# Side-chain changes in a minibinder against bacteriohemerythrin

The target is a bacteriohemerythrin from Gammaproteobacteria, a member of a family of helical, oxygen-binding iron proteins. The site is a largely helical surface of mixed nonpolar, polar and acidic residues. The 82-residue binder meets it mainly through its own helices 1 and 3.

Target sequence: MEDGEKKDYIDAILEELISCTVWHFRHEERLMLKYAYDGYSEHRKEHEELIESIKALQQERKKEGISVTQDDIEFLEHWLTGHILGADMDLGAYLSEVM

Starting binder sequence: QMSVMELFRRFVAFLRGKPTTEEEEREMEELVEAVAAVADEDDPLAFILKSGVRMYRLIRRLRRLVRGDDGDEDEEEEEEEQ

The predicted pose of the binder on its target:
């Protein structure tokens, strides 16, 4: 596979991940507002920080002419896993009680 | 009835274990199917779980792609009797 083609393919999968993540965050934020979740501000802040980090990461790699690195992906994996285990689990438990 | 919270707990346990075998991947697919079988129009926890599982699988795919097509090769051929 040509380096340019491999880079394009990896970039496309990253875009799919970003789209899926944005959808996930938007849905959670709507539910938090609908059910008056007290943790809304902190949870939304985590969402905004990840999106900002991903955009900064993409911009930096674009300047370098490369796709995301292994370290970038480990960062994303650790952040998303930690977010799901913590904030999303807390939200899920709350929603299970009030719905 | 299989509760969505129970499925969520299984997903969390799966994330802690960091699946690495074909058997564990098969269990992840069974979990994904079980989550998909739950109607999500009245259960927002199911939606959160479905999208969480999807994000996790995409991250693993990215990791394999960035690492390369071989995965983990770097071991020289070293034959071992037995």
């Amino acid at each position: 596979m040509e380096d340019g083609e491999k880079k394009d393919y990896i970039d496309a999968i990253l875009e799919e991940l970003i789209s899926c993540t944005v959808w996930h965050f938007r849905h959670e934020e709507r539910l938090m507002l609908k059910y008056a979740y007290d943790g809304y501000s902190e949870h939304r802040k985590e969402h905004e920080e990840l999106i900002e980090s991903i955009k900064a990461l993409q911009q930096e790699r674009k300047k370098e002419g490369i796709s995301v690195t292994q370290d970038d992906i480990e960062f994303l994996e650790h952040w998303l896993t930690g977010h799901i285990l913590g904030a999303d689990m807390d939200l899920g438990a709350y929603l299970s009680e009030v719905m | 009835q299989m509760s969505v919270m129970e499925l969520f707990r299984r997903f969390v346990a799966f994330l802690r274990g960091k699946p690495t075998t074909e058997e564990e991947e098969r269990e992840m697919e069974e979990l994904v199917e079980a989550v998909a079988a739950v109607a999500d129009e009245d259960d927002p926890l199911a939606f959160i779980l479905k999208s969480g599982v999807r994000m996790y699988r995409l991250i693993r795919r990215l990791r394999r792609l960035v690492r390369g097509d071989d995965g983990d090769e770097d071991e020289e051929e070293e034959e071992e009797e037995q």

All structures and effects on binding described here are computed, not measured. Each variant is compared with the parent sequence, meaning the best design up to that point. Changed residues always belong to the binder, and the residues they contact belong to the target.

## The middle of helix 3 and the flanking helix 1

The first variant changes Met55 to Tyr. The methionine rests against target Leu17, Cys20, Thr21 and His24. Tyrosine probably leaves the binder holding the target less tightly. The ring reaches Leu80 but gives up Leu17, and binder Arg61 loses its hydrogen bond to target Tyr9. A rigid ring may fit this spot less well than a flexible chain.

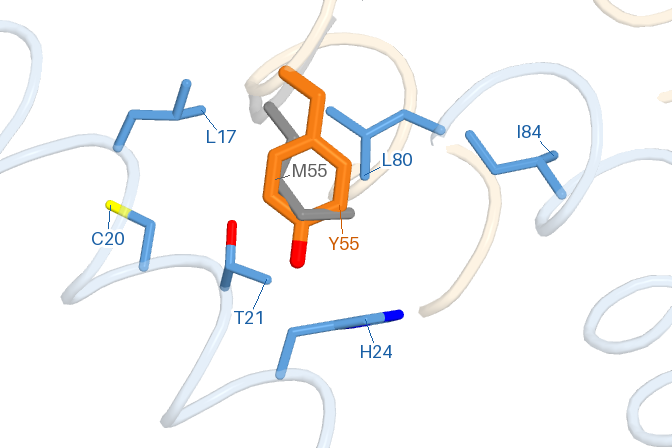
Met55 to Tyr beside Leu17, Cys20, Thr21, His24 and Leu80, with the old side chain gray, the new one orange and target residues blue. These views use one predicted model apiece and draw its polar contacts as dashes; some don't hold up in repeat predictions, and the text doesn't count them.

Arg54, which forms a salt bridge with target Glu16 and touches Cys20, is changed to Tyr. For this binder, the change is predicted to be about neutral. Tyrosine contacts both residues and hydrogen-bonds to Glu16, so the positive charge appears dispensable.

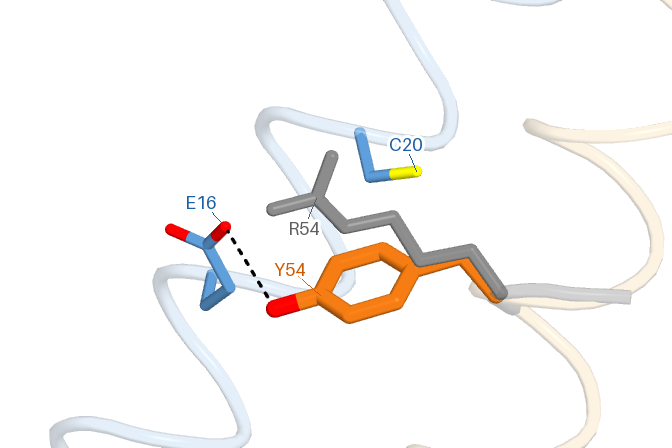
Arg54 to Tyr, with target Glu16 and Cys20.

In helix 1, Arg9 only grazes target Met89. Changing it to Lys leaves the modelled grip essentially unchanged. Lysine makes no lasting contact, suggesting there is little here to lose.

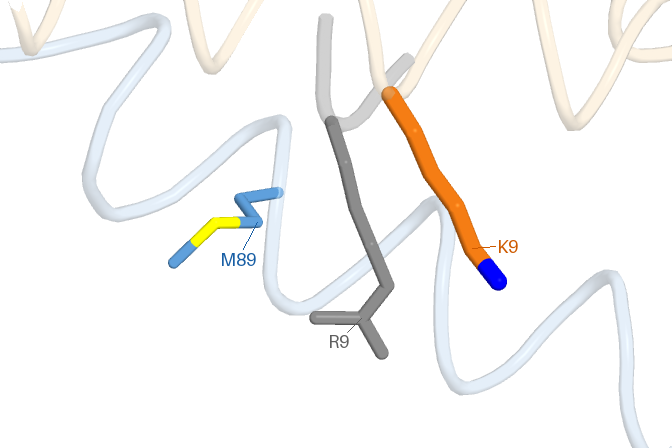
Arg9 to Lys, with target Met89.

## Helix 3 around target His24 and Glu16

The next variant combines Ile48 to Met with Gly52 to Ile. Ile48 lies against target His24 and Glu28, while Gly52 scarcely reaches His24. Predicted binding improves, and both changes enter the parent sequence. Met48 keeps Glu28, Ile52 packs against His24 and Ile84, and the backbone of binder Pro44 gains a hydrogen bond to target His27. Isoleucine plausibly fills space that glycine leaves empty, although neither change can be credited alone.

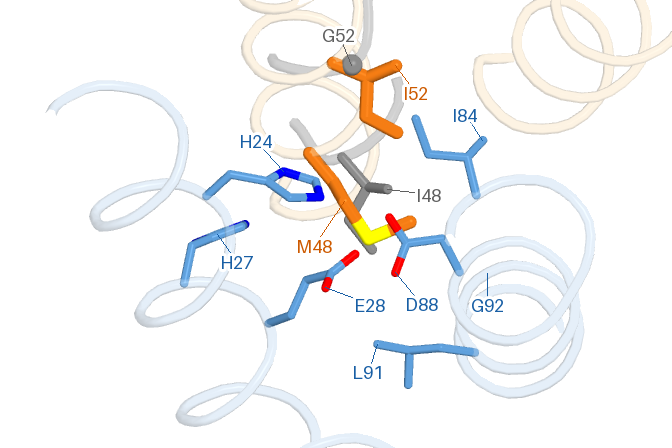
Ile48 to Met and Gly52 to Ile, with target His24, His27, Glu28 and Ile84.

Ser51 to Val is paired with Leu58 to Gln. The serine hydrogen-bonds to target His24, and the leucine lies on Glu16 and Leu17. The pair probably weakens binding. Val51 touches His24 without a hydrogen bond, and Gln58 retains only Leu17. A polar amide may cover that leucine poorly, and a β-branched valine may sit awkwardly in the helix.

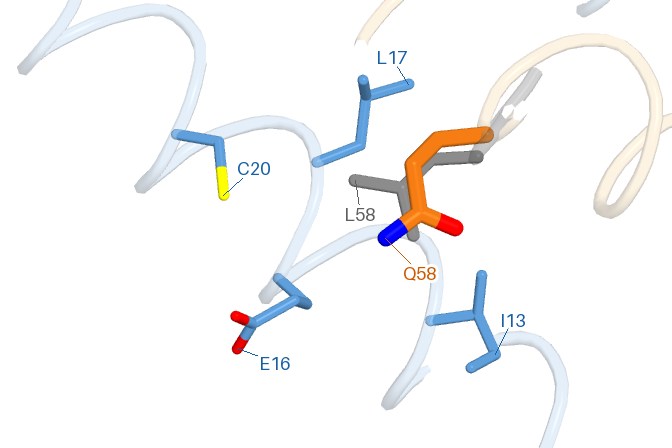
Leu58 to Gln, with target Ile13, Glu16, Leu17 and Cys20.

Phe47, which rests on target His27, is changed to Val. This is predicted to help binding, and the change is carried forward. Valine keeps His27 and adds Trp23, perhaps because a compact side chain settles between the target's rings more easily than another ring does.

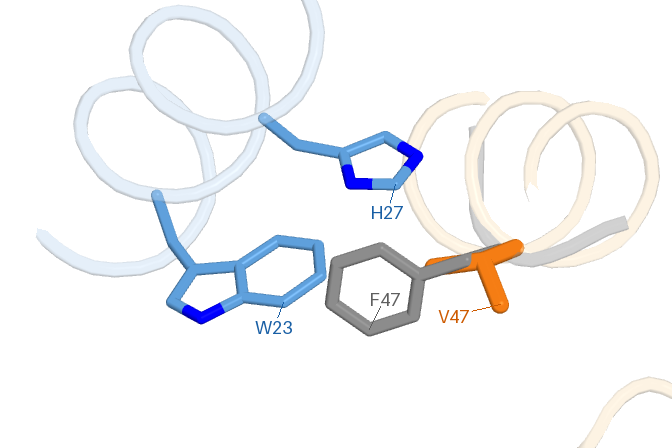
Phe47 to Val, with target Trp23 and His27.

Arg54, still paired with target Glu16 and touching Cys20, is now changed to Asp. The computed grip stays about the same. Aspartate loses the salt bridge and only brushes Cys20. Tolerance of a reversed charge suggests that this ion pair contributes little overall.

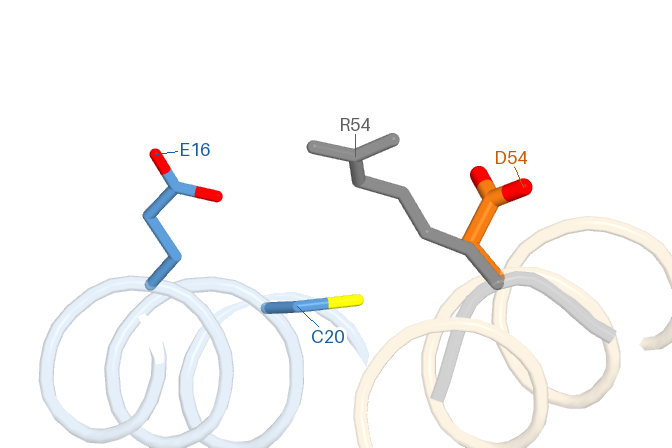
Arg54 to Asp, with target Glu16 and Cys20.

## The ends of helix 3 and its contact with His24

Leu45, which spans target Gly92, Leu95, Ser96 and Met99, is changed to Val. Predicted binding holds. The shorter side chain reaches only Leu95, but binder Met48 picks up target Leu31 and Leu91, which may compensate.

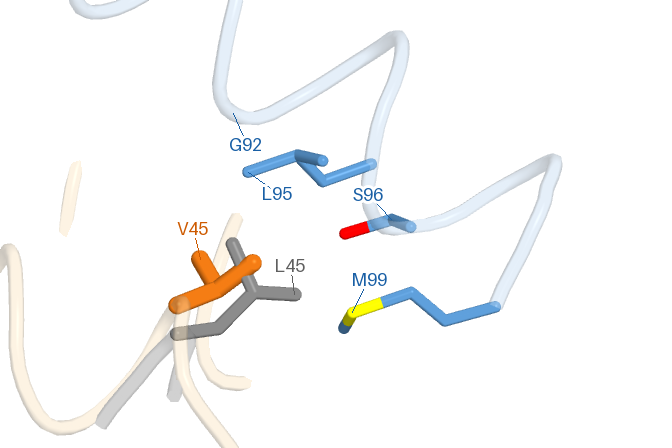
Leu45 to Val, with target Gly92, Leu95, Ser96 and Met99.

Another variant combines Pro44 to Asn with Arg63 to Tyr. Pro44 contacts target Leu31 and Met99, with a backbone hydrogen bond to His27. Arg63 has a backbone hydrogen bond to Gln70 and a salt bridge with Glu77. The binder probably holds the target about as tightly as before. Asn44 keeps Leu31 and Met99, while Tyr63 lies across Gln70, Ile73 and Glu74. This added packing may offset the lost polar bonds.

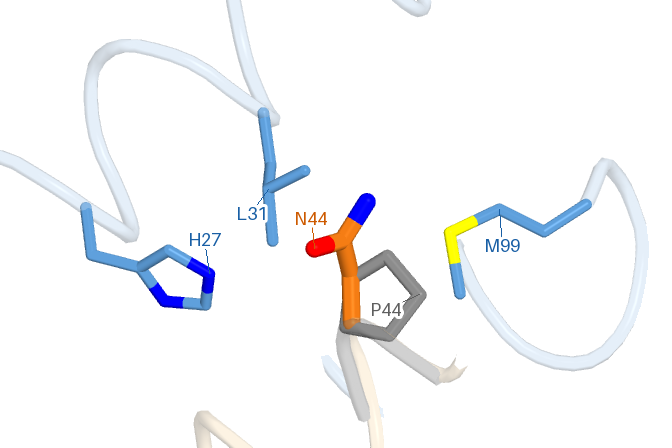
Pro44 to Asn, with target His27, Leu31 and Met99.

Ser51, now touching target Trp23 as well as hydrogen-bonding to His24, is changed to Ala. The change is neutral in the prediction. Alanine still contacts His24, so the hydrogen bond seems optional. Its loss is therefore unlikely to explain the earlier Val51 and Gln58 result by itself.

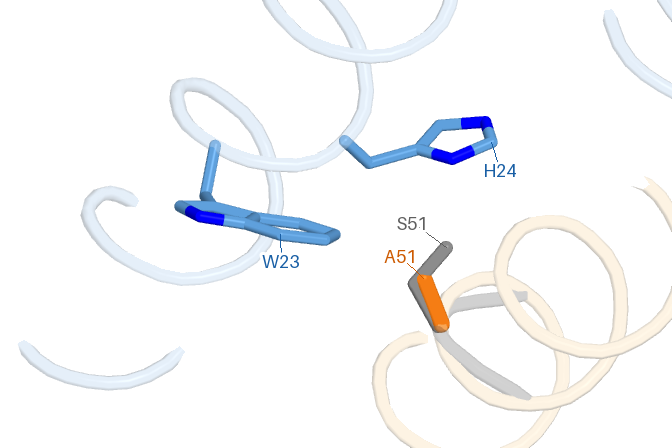
Ser51 to Ala, with target Trp23 and His24.

Arg63, bonded to target Gln70 and Glu77, is next changed to Lys. Placing lysine in the parent sequence improves its predicted grip, and the change is retained. The backbone hydrogen bond goes, but the salt bridge survives and the side chain packs along Ile73 and Glu77. Binder Leu62 also gains target Leu17. The slimmer lysine may combine charge pairing with closer packing.

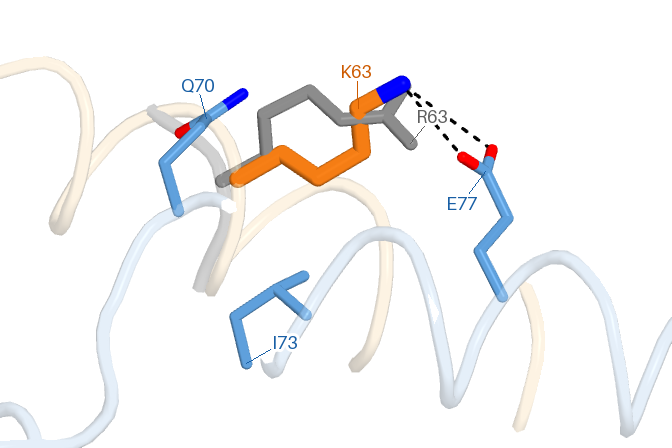
Arg63 to Lys, with target Gln70, Ile73 and Glu77.

Met48, lying against target His27 and Glu28, is changed to Ser. Computed binding worsens. Serine hardly reaches these residues, and binder Ile52, Ile59 and Leu62 also lose contacts. The position seems to need a side chain long enough to span the gap.

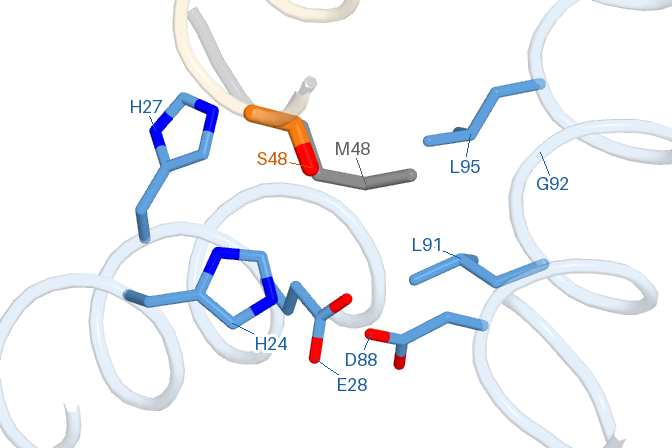
Met48 to Ser, with target His24, His27 and Glu28.

## The face toward target Leu17, Leu80 and Ile84

Met55 to Pro is combined with Val66 to Ile. Met55 sits on target Leu17, Cys20, Thr21 and His24, and Val66 on Ile10, Thr69 and Gln70. The variant probably binds far less tightly. Pro55 keeps only Cys20, while Ile66 trades Ile10 for Val68 and Ile73. Proline is the likelier cause, since it lacks the backbone NH that a helix needs.

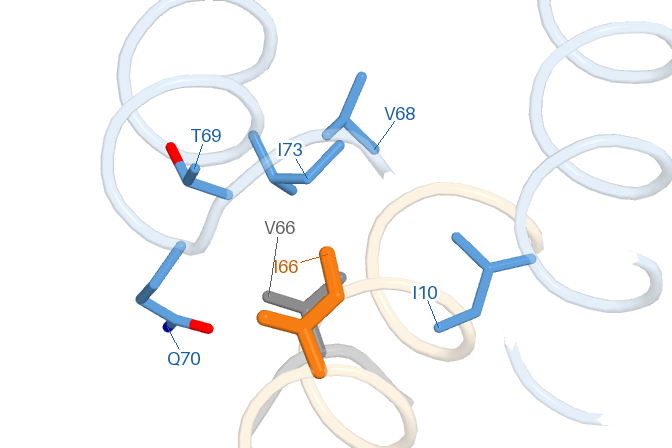
Val66 to Ile, with target Ile10, Val68, Thr69, Gln70 and Ile73.

Met55 to Pro is then paired with Ile59 to Val. Met55 starts with the same contacts, and Ile59 touches target Leu17, Glu77 and Leu80. This pair is predicted to hinder binding severely. Pro55 again reaches only Cys20, and Val59 loses Leu80. A large loss with either companion change points to the shared proline.

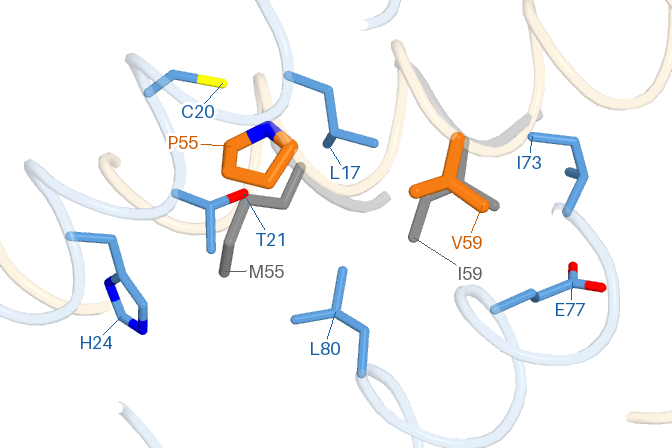
Met55 to Pro and Ile59 to Val, with target Leu17, Cys20, Thr21, His24, Glu77 and Leu80.

The following variant changes Arg16 to Trp and Ile52 to Val. Arg16 touches target Leu85, and Ile52 bridges His24, Ile84 and Asp88. Together the changes loosen the modelled grip. Trp16 adds Thr81, but Val52 retains only Ile84. Valine may be too short to bridge the target helices, though the tryptophan could also be responsible.

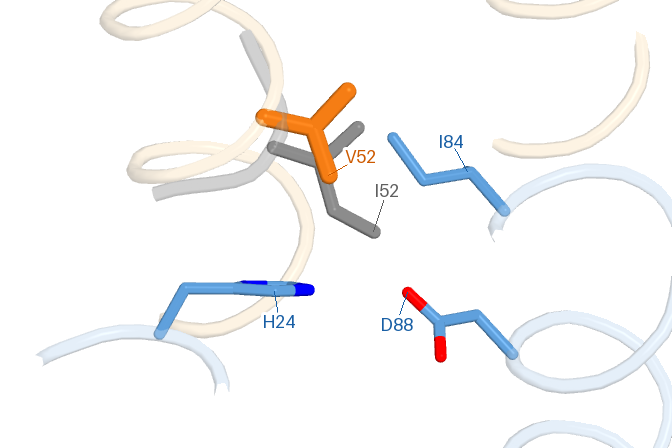
Ile52 to Val, with target His24, Ile84 and Asp88.

Leu15 to Ile accompanies Ile59 to Val. Leu15 only skims target Thr81, Ile84 and Leu85, while Ile59 contacts Leu17, Glu77 and Leu80. Predicted binding is about the same. Ile15 settles against the residues that leucine skims, possibly offsetting the loss of Leu80 by Val59.

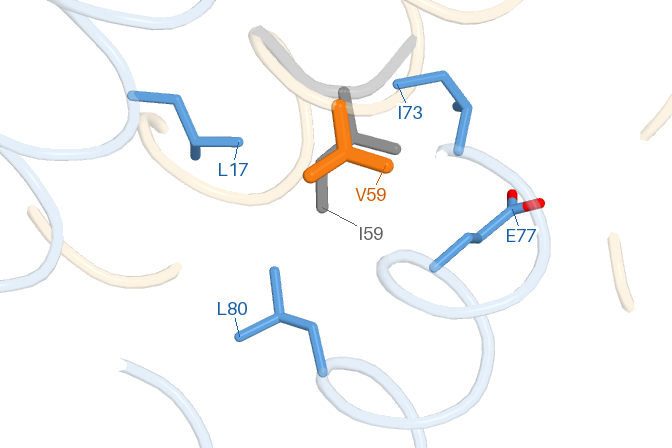
Ile59 to Val, with target Leu17, Ile73, Glu77 and Leu80.

Met55 to Ile is combined with Leu58 to Trp. Both original residues touch target Leu17, with Met55 also on Cys20, Thr21 and His24, and Leu58 on Glu16. The pair probably leaves the binder less tightly bound. Trp58 extends to Ile13 and Cys20, but Ile55 loses Leu17, and binder Ile52 and Ile59 also shed contacts. Branching at 55 or bulk at 58 may shift the helix.

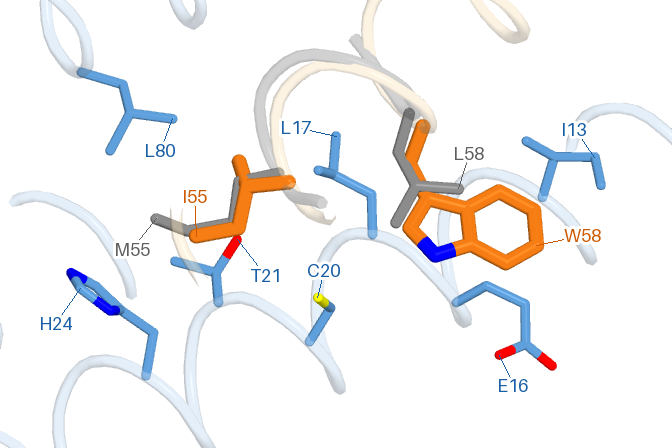
Met55 to Ile and Leu58 to Trp, with target Ile13, Glu16, Leu17, Cys20, Thr21 and His24.

Ile59 to Val is also paired with Val66 to Ser. Ile59 contacts target Leu17, Glu77 and Leu80, and Val66 contacts Ile10, Thr69 and Gln70. The predicted effect is roughly neutral. Val59 loses Leu80 and Ser66 keeps only Gln70, while binder Met55 gains Leu80. Both positions appear to tolerate trimming, which further implicates proline in the earlier large losses.

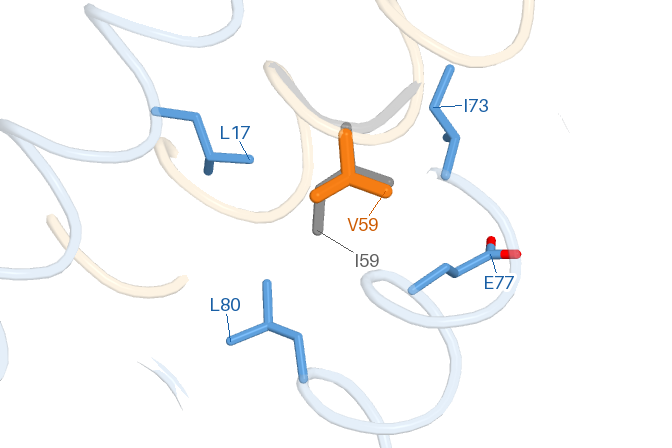
Ile59 to Val, with target Leu17, Ile73, Glu77 and Leu80.

## The interface as a whole

The best design carries Phe47 to Val, Ile48 to Met, Gly52 to Ile and Arg63 to Lys. It is predicted to bind far better than the starting design, with a confidently modelled interface.

Final binder sequence: QMSVMELFRRFVAFLRGKPTTEEEEREMEELVEAVAAVADEDDPLAVMLKSIVRMYRLIRRLKRLVRGDDGDEDEEEEEEEQ

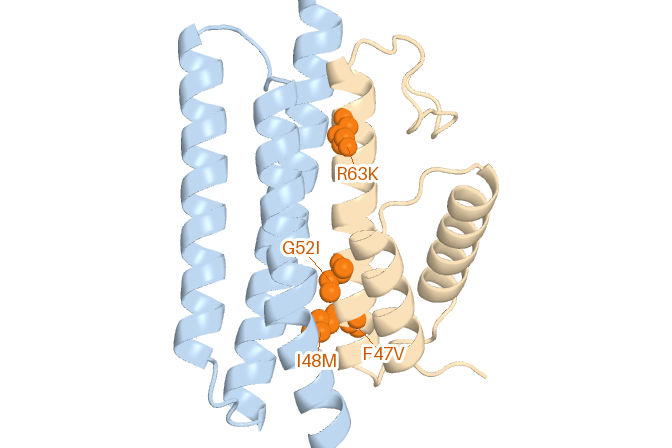
The final complex, with the target pale blue, the binder pale orange and side chains that differ from the start as orange spheres.

The predictions favor an unbroken helix 3 with well-fitted, mostly nonpolar side chains. At its center, they favor flexible Met55 over target Leu17 to His24, flanked by Leu58, with Ile52 reaching from His24 to Ile84. They also favor compact Val47 beside target Trp23 and His27, long Met48 against His27 and Glu28, and Lys63 along Ile73 and Glu77. Binder Phe8, Val12 and Leu62 add nonpolar contacts, although their preferences are untested.

Positions 9, 45 and 54 appear forgiving, as do alanine at 51 and valine at 59. The predictions argue most strongly against proline at 55, and also against tyrosine there and serine at 48. On the less direct evidence of paired changes, they disfavor shortening Ile52 or making position 58 polar or bulky.